# Substitutions in a minibinder against a mycobacterial DUF732 domain-containing protein

The target was a DUF732 domain-containing protein from Mycobacterium.

Target sequence: MQPTAIAAAAALSTLLLASGVPSAHADSQDDAYLKALAEAGVTGYPIDKLVTVGHMVCAYKSAGAAPWQMQNGLMEYGIAPQDLDPMVSTAVSTYCP

Starting minibinder sequence: SAEEMRKEILEFRKQVKEKLEEFEGNGGLPIKDQIAHYQEINRFIMRNFIVLPLLVGDETFELLLAVLKEIFAATDPIYKYLKANQ

Co-folded model of the target and the binder:
């Protein structure tokens, strides 16, 4: 069911952030990503959601998603249309250049 | 758990395949009805797909990527066909 999967996703994301090895390298990427998003005017989301979106973008890209597929996936996750382009650009340049 | 996640990924893959086969069987319908049917399938895909990439494990991640590649490759041509004919 959706609630169980959502809860598991949130717990897993938190676990990955807390237990990251190499933690210093991952923290550096997250900081650069979050800073770049703030500079692009992306606001109003919890920090863990923003980091999750960054990894979602890279997973979509690795799976060969077309632009429309990536946009639809992020919108279904609750990303506002005006934030799609800056989130995708920033995630790619930071997590999967 | 990784076992539960693997089960969800495989069930999702199966359901998408069944929905796309049903869609192809309805290719004789007016294009407007085909578009409506495809949009329902796409919403199912995106709603269920959102949570899967967030649940990373070595085996689970590789399985997820394989399923995503399959789905994106199958659905992109359909989208382009429908858009060209609407």
């Amino acid at each position: 069911m959706q609630p169980t999967a959502i809860a598991a996703a949130a717990a897993l994301s938190t676990l990955l952030l807390a237990s990251g090895v190499p933690s210093a390298h991952a923290d550096s990427q997250d900081d650069a990503y979050l800073k770049a998003l703030a500079e692009a005017g992306v606001t109003g989301y919890p920090i863990d959601k923003l980091v999750t979106v960054g990894h979602m973008v890279c997973a979509y890209k690795s799976a060969g998603a077309a632009p429309w597929q990536m946009q639809n996936g992020l919108m279904e996750y609750g990303i506002a249309p005006q934030d799609l382009d800056p989130m995708v650009s920033t995630a790619v340049s930071t997590y999967c250049p | 758990s990784a076992e539960e996640m693997r089960k969800e990924i495989l069930e999702f893959r199966k359901q998408v395949k069944e929905k796309l086969e049903e869609f192809e069987g309805n290719g004789g319908l007016p294009i407007k009805d085909q578009i409506a049917h495809y949009q329902e399938i796409n919403r199912f895909i995106m709603r269920n797909f959102i949570v899967l990439p967030l649940l990373v494990g070595d085996e689970t991640f590789e399985l997820l990527l394989a399923v995503l590649k399959e789905i994106f490759a199958a659905t992109d041509p359909i989208y382009k066909y429908l858009k060209a004919n609407q």

All structures were generated computationally, and the effects on binding were predicted from them rather than measured.

## Helix 3 and the target's W68 and A63

The first design carried Y79I, in helix 3 of the binder, and ranked far worse than the starting sequence, which served as the initial reference. Y79 had packed against the target's W68, whereas the isoleucine variant could not be placed reliably on the target. A short, branched side chain was probably a poor replacement for a flat ring against tryptophan.

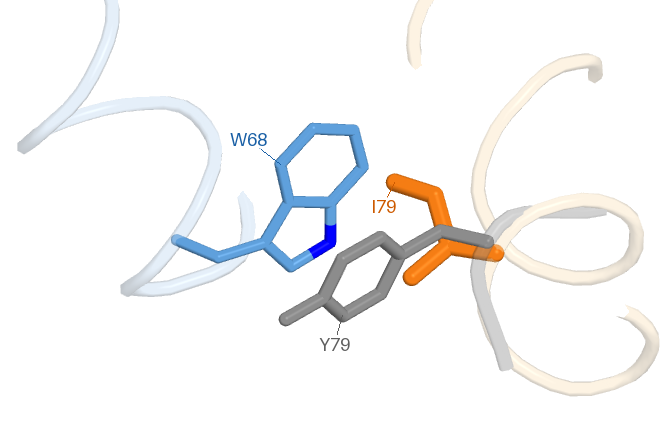
Y79I overlaid on the earlier pose beside target W68, with the old side chain in gray, the new one in orange and the target residue in blue. Each close-up shows one of several predicted models, with close polar atoms joined by dashes; the text counts only contacts that most of the models share.

Computed binding also went down sharply with D76E, about one turn earlier in the same helix. The aspartate had formed a hydrogen bond to the target's W68, and the variant yielded no trustworthy binding arrangement. Since glutamate keeps the charge but adds a methylene group, the result suggested that the reach of the side chain mattered.

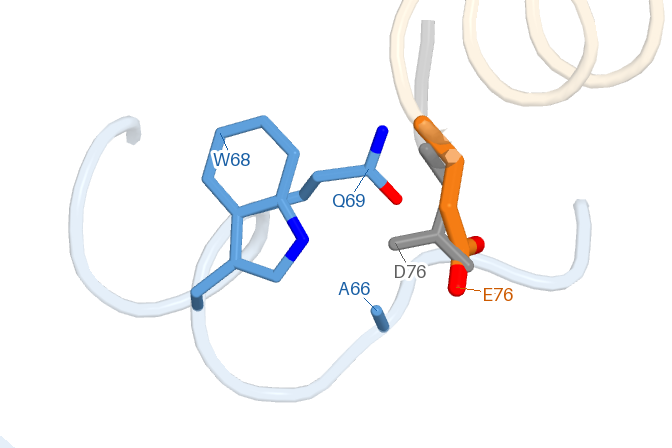
D76E shown with target residues A66, W68 and Q69.

The helix 3 substitution L68M ranked better and became the reference. Leucine had touched only the target's A63, while the longer, more flexible methionine also reached Y60. The binder shifted, so that its N42 gained a hydrogen bond to target N72, while its M46 and L54 lost contact with target Q69 and M56, respectively. The benefit may have come from the added packing, the repositioning or both.

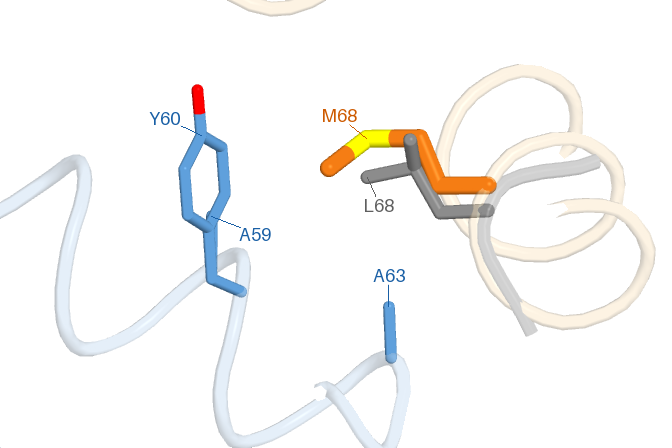
L68M beside the target's A59, Y60 and A63.

## Around the target's E76 and Y60

On the L68M background, R47K in helix 2 left computed binding essentially unchanged. Arginine had packed against the target's E76 and formed a salt bridge with it, but lysine made no persistent contact despite carrying the same charge. The ion pair apparently contributed little, as is common where water competes for charged groups.

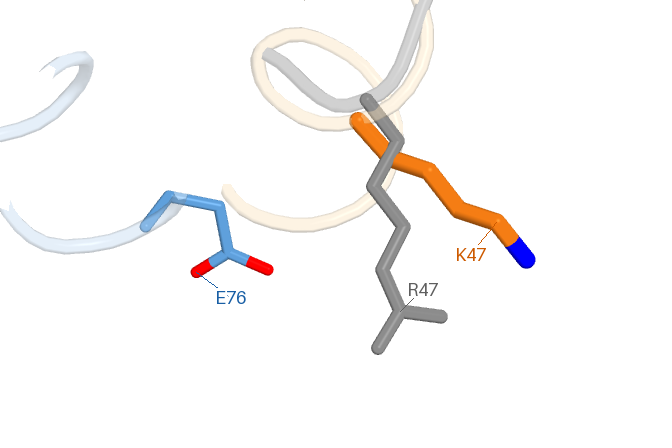
R47K and the target's E76.

With F72L in helix 3, the design ranked far worse. The phenylalanine had lain against the target's Y60, A63, A65 and Q69, with a backbone hydrogen bond to Q69, and no dependable complex was obtained with leucine. Hydrophobicity alone seemed insufficient here, presumably because the smaller side chain could not span the surface covered by the ring.

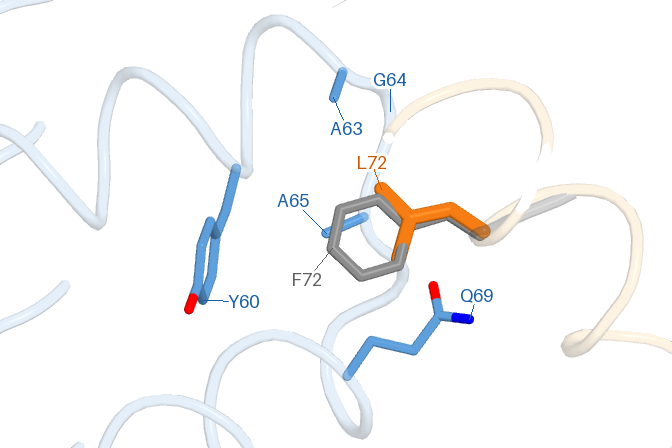
F72L superimposed on the earlier pose, among target residues Y60, A63, G64, A65 and Q69.

The design bearing I50E in helix 2 ranked level with the reference. Isoleucine had contacted the target's E76 and Y77, and glutamate retained only Y77. Nearby, binder M46 regained target Q69, while binder R47 stopped packing against E76. That an acid was tolerated so near another acid suggested a partly solvent-exposed position.

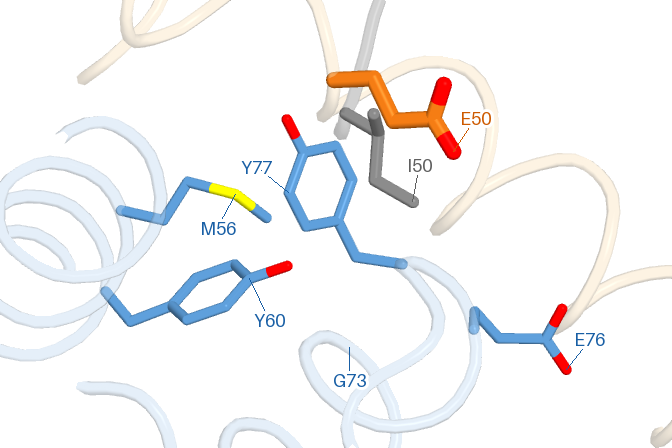
I50E with the target's M56, Y60, G73, E76 and Y77.

## The target's W68 and the periphery of the interface

Computed binding went down with Y79H in helix 3. Histidine still rested on the target's W68, as tyrosine had, but the binder's N42 lost its own contact with that residue. The smaller, more polar ring may have preserved only part of the packing around the tryptophan.

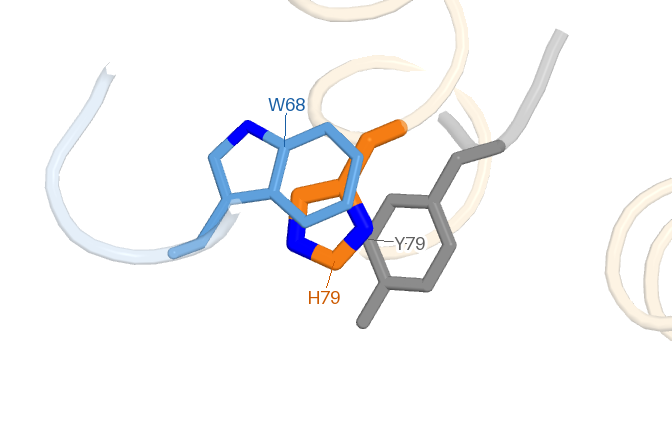
Y79H next to target residue W68.

N85H, near the binder's C-terminus, made no appreciable difference to the ranking. Neither asparagine nor histidine engaged the target consistently. Although the binder's placement changed, this end of helix 3 appeared to lie outside the binding surface.

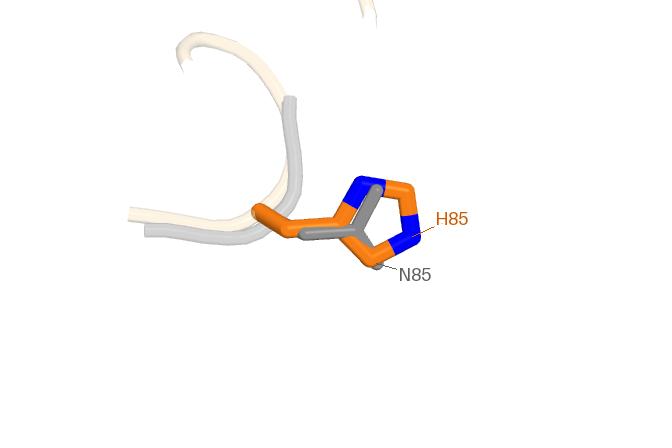
N85H with the old binder overlaid on the new pose and no target residue near enough to draw.

The next design, D76V, ranked far worse than the reference. Valine has no side-chain group able to reproduce the aspartate's hydrogen bond to target W68, and the variant's position on the target was uncertain. Taken with D76E, this suggested that the site needed a side chain both short and polar, though valine's modest helix propensity may also have contributed.

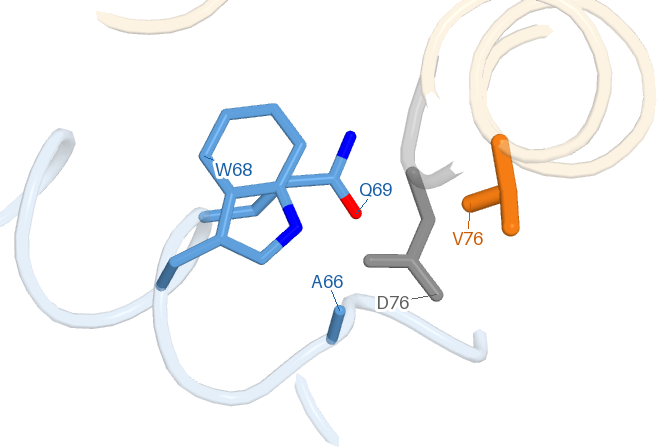
D76V alongside the target's A66, W68 and Q69.

A large drop in computed binding followed Y79Q. Where tyrosine had packed on the target's W68, glutamine gave no reliable complex to inspect. Its flexible amide offers polarity without an aromatic face, so the outcome supported the inference that a ring mattered at this position.

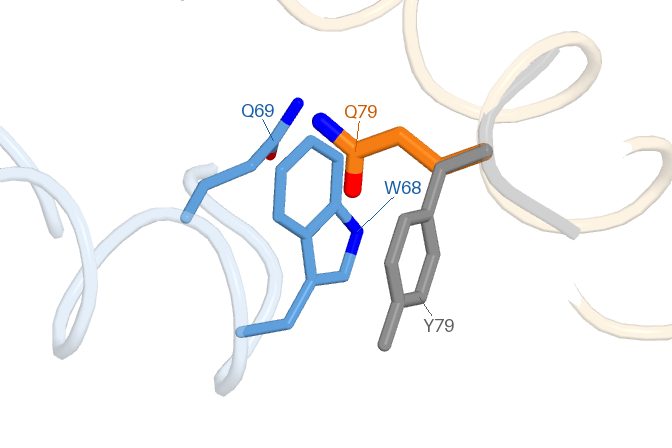
Y79Q placed on the earlier pose, with target residues W68 and Q69.

In helix 2, N42A ranked worse. The asparagine had both packed against the target's W68 and hydrogen-bonded to its N72, whereas alanine only grazed N72. A methyl group was probably too short to help enclose the tryptophan, and it could not replace the amide's polar interaction.

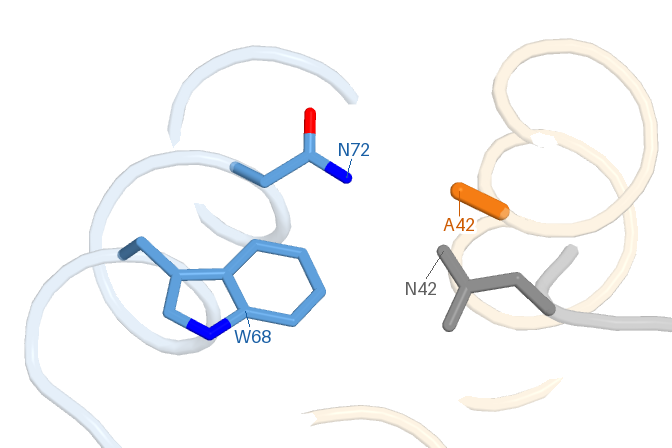
N42A with W68 and N72 of the target.

Q15N, in helix 1, sent computed binding down. Neither amide made a lasting contact with the target, although the binder moved and its P53 came to rest against target M56. The contacts did not explain the loss.

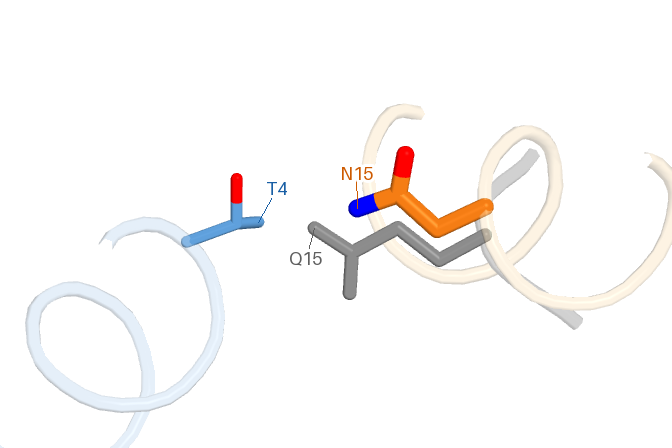
Q15N and target residue T4, with the old binder superimposed on the new pose.

D76E was then tested in the presence of L68M and again ranked far worse. This time the contacts could be examined: in place of the aspartate's hydrogen bond to target W68, glutamate merely brushed A66, W68 and Q69. The bond between binder N42 and target N72 also disappeared. The longer side chain probably carried its carboxylate beyond a favorable bonding position.

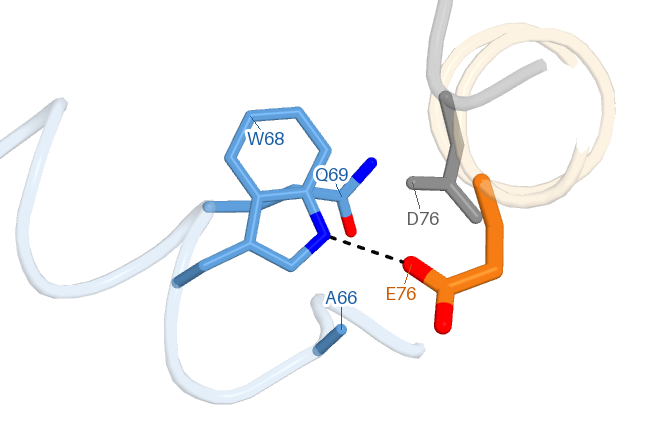
D76E near the target's A66, W68 and Q69.

## The target's M56 to A63 stretch and neighboring W68

Computed binding went up with P53L in helix 2, and P53L/L68M became the reference. Proline had made no sustained contact in the previous reference, whereas leucine packed against the target's M56 and A59. As the binder repositioned, its M46 recovered target Q69 and its M68 lost target Y60 and A63. Leucine plausibly helped by covering a nonpolar patch, and removing proline may also have relieved strain in the helix.

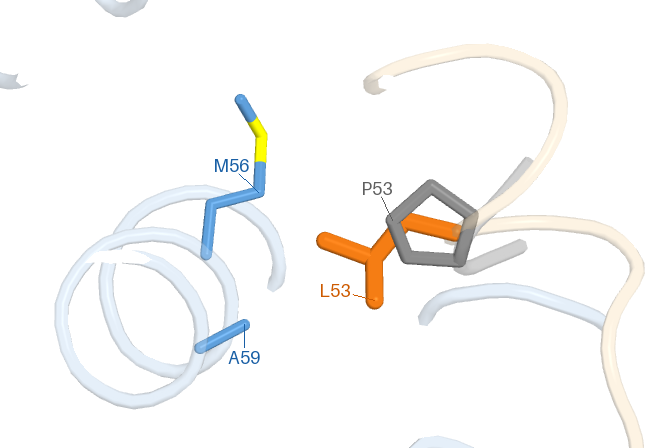
P53L beside target M56 and A59, with the old binder overlaid on the new pose.

Adding D58P, in the loop between binder helices 2 and 3, left the ranking about where it was. The pose changed, but neither residue held a contact with the target. The loop seemed to accommodate both the loss of charge and proline's restricted backbone.

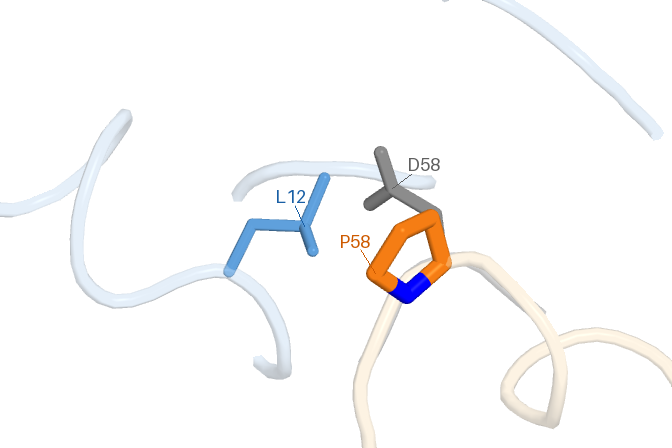
D58P and the target's L12, with the old binder placed on the new pose.

The design with F49V in helix 2 ranked better, making F49V/P53L/L68M the reference. Valine kept the contact that phenylalanine had made with target Y60, and the binder settled differently. Its M46, L54 and M68 gained packing against the target's N72, M56 and Y60, respectively, while its N42 lost the hydrogen bond to N72. The smaller side chain may have let neighboring residues approach the target more closely.

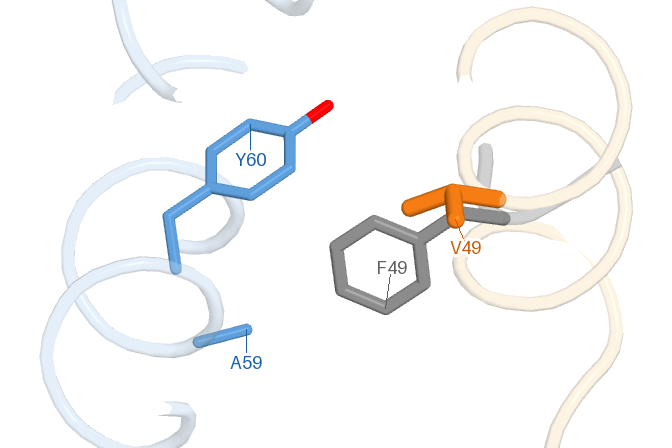
F49V with target residues A59 and Y60.

Retested on this background, Y79H left computed binding roughly unchanged and was not retained. Both rings packed against the target's W68, and this time binder N42 did not lose its contact there. That difference may explain why a substitution that had been costly earlier was now tolerated.

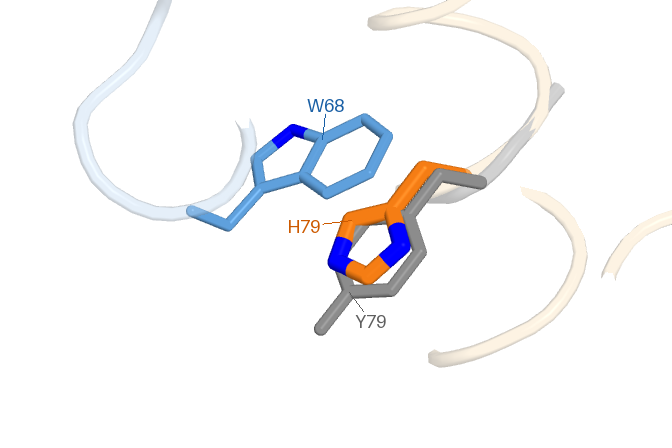
Y79H shown against the target's W68.

L65S in helix 3 ranked on a par with the reference and was not carried forward. Leucine had packed against the target's A59 and S62, while serine made only glancing contact with S62 and A63. The lost packing apparently added little, perhaps because binder L53 also covered A59.

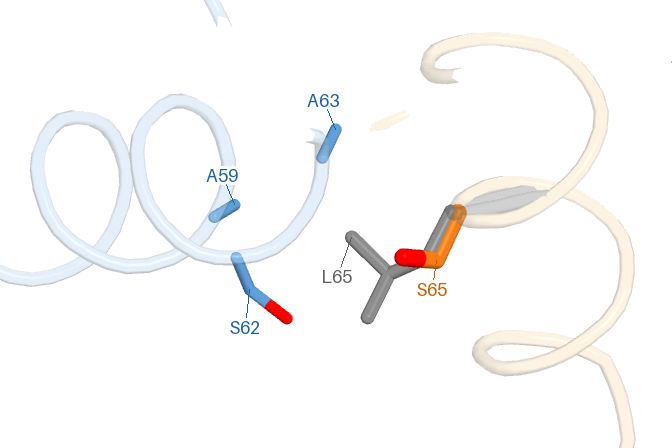
L65S with the target's A59, S62 and A63.

## The interface as a whole

The best design of the series was F49V/P53L/L68M, which ranked far better than the starting sequence and had a confidently predicted interface.

Its sequence: SAEEMRKEILEFRKQVKEKLEEFEGNGGLPIKDQIAHYQEINRFIMRNVIVLLLLVGDETFELLLAVMKEIFAATDPIYKYLKANQ

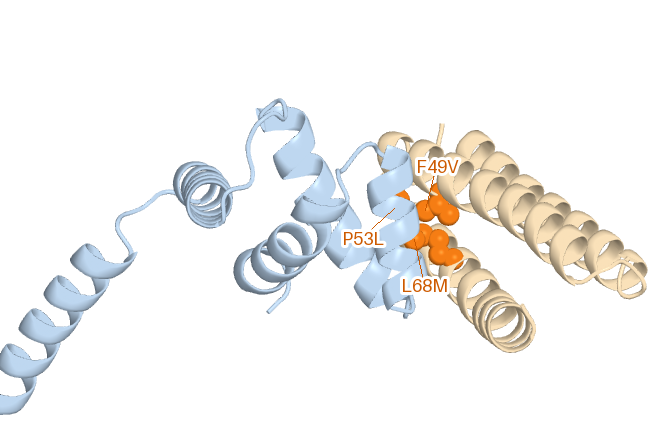
The final complex, with the target in pale blue, the binder in pale orange and the side chains changed by F49V/P53L/L68M as orange spheres.

The predictions favored a binder that surrounded the target's W68 with an aspartate at position 76, an aromatic ring at 79 and asparagine rather than alanine at 42. Tyrosine was the most dependable residue at 79, since histidine matched it in only one background. Binder F72, spanning the target's Y60, A63, A65 and Q69, appeared to be another anchor. Along the target's M56, A59 and Y60, fit seemed to matter more than bulk, and the preferred binder residues were nonpolar: a compact valine at 49, leucine at 53 and a flexible methionine at 68.

Binder positions 47, 50, 58, 65 and 85 each tolerated the one substitution tried, and the salt bridge from R47 to target E76 appeared dispensable. The predictions argued against lengthening D76 or making it nonpolar, removing the ring at 72 or 79, truncating N42 and, for reasons that remained unclear, shortening Q15.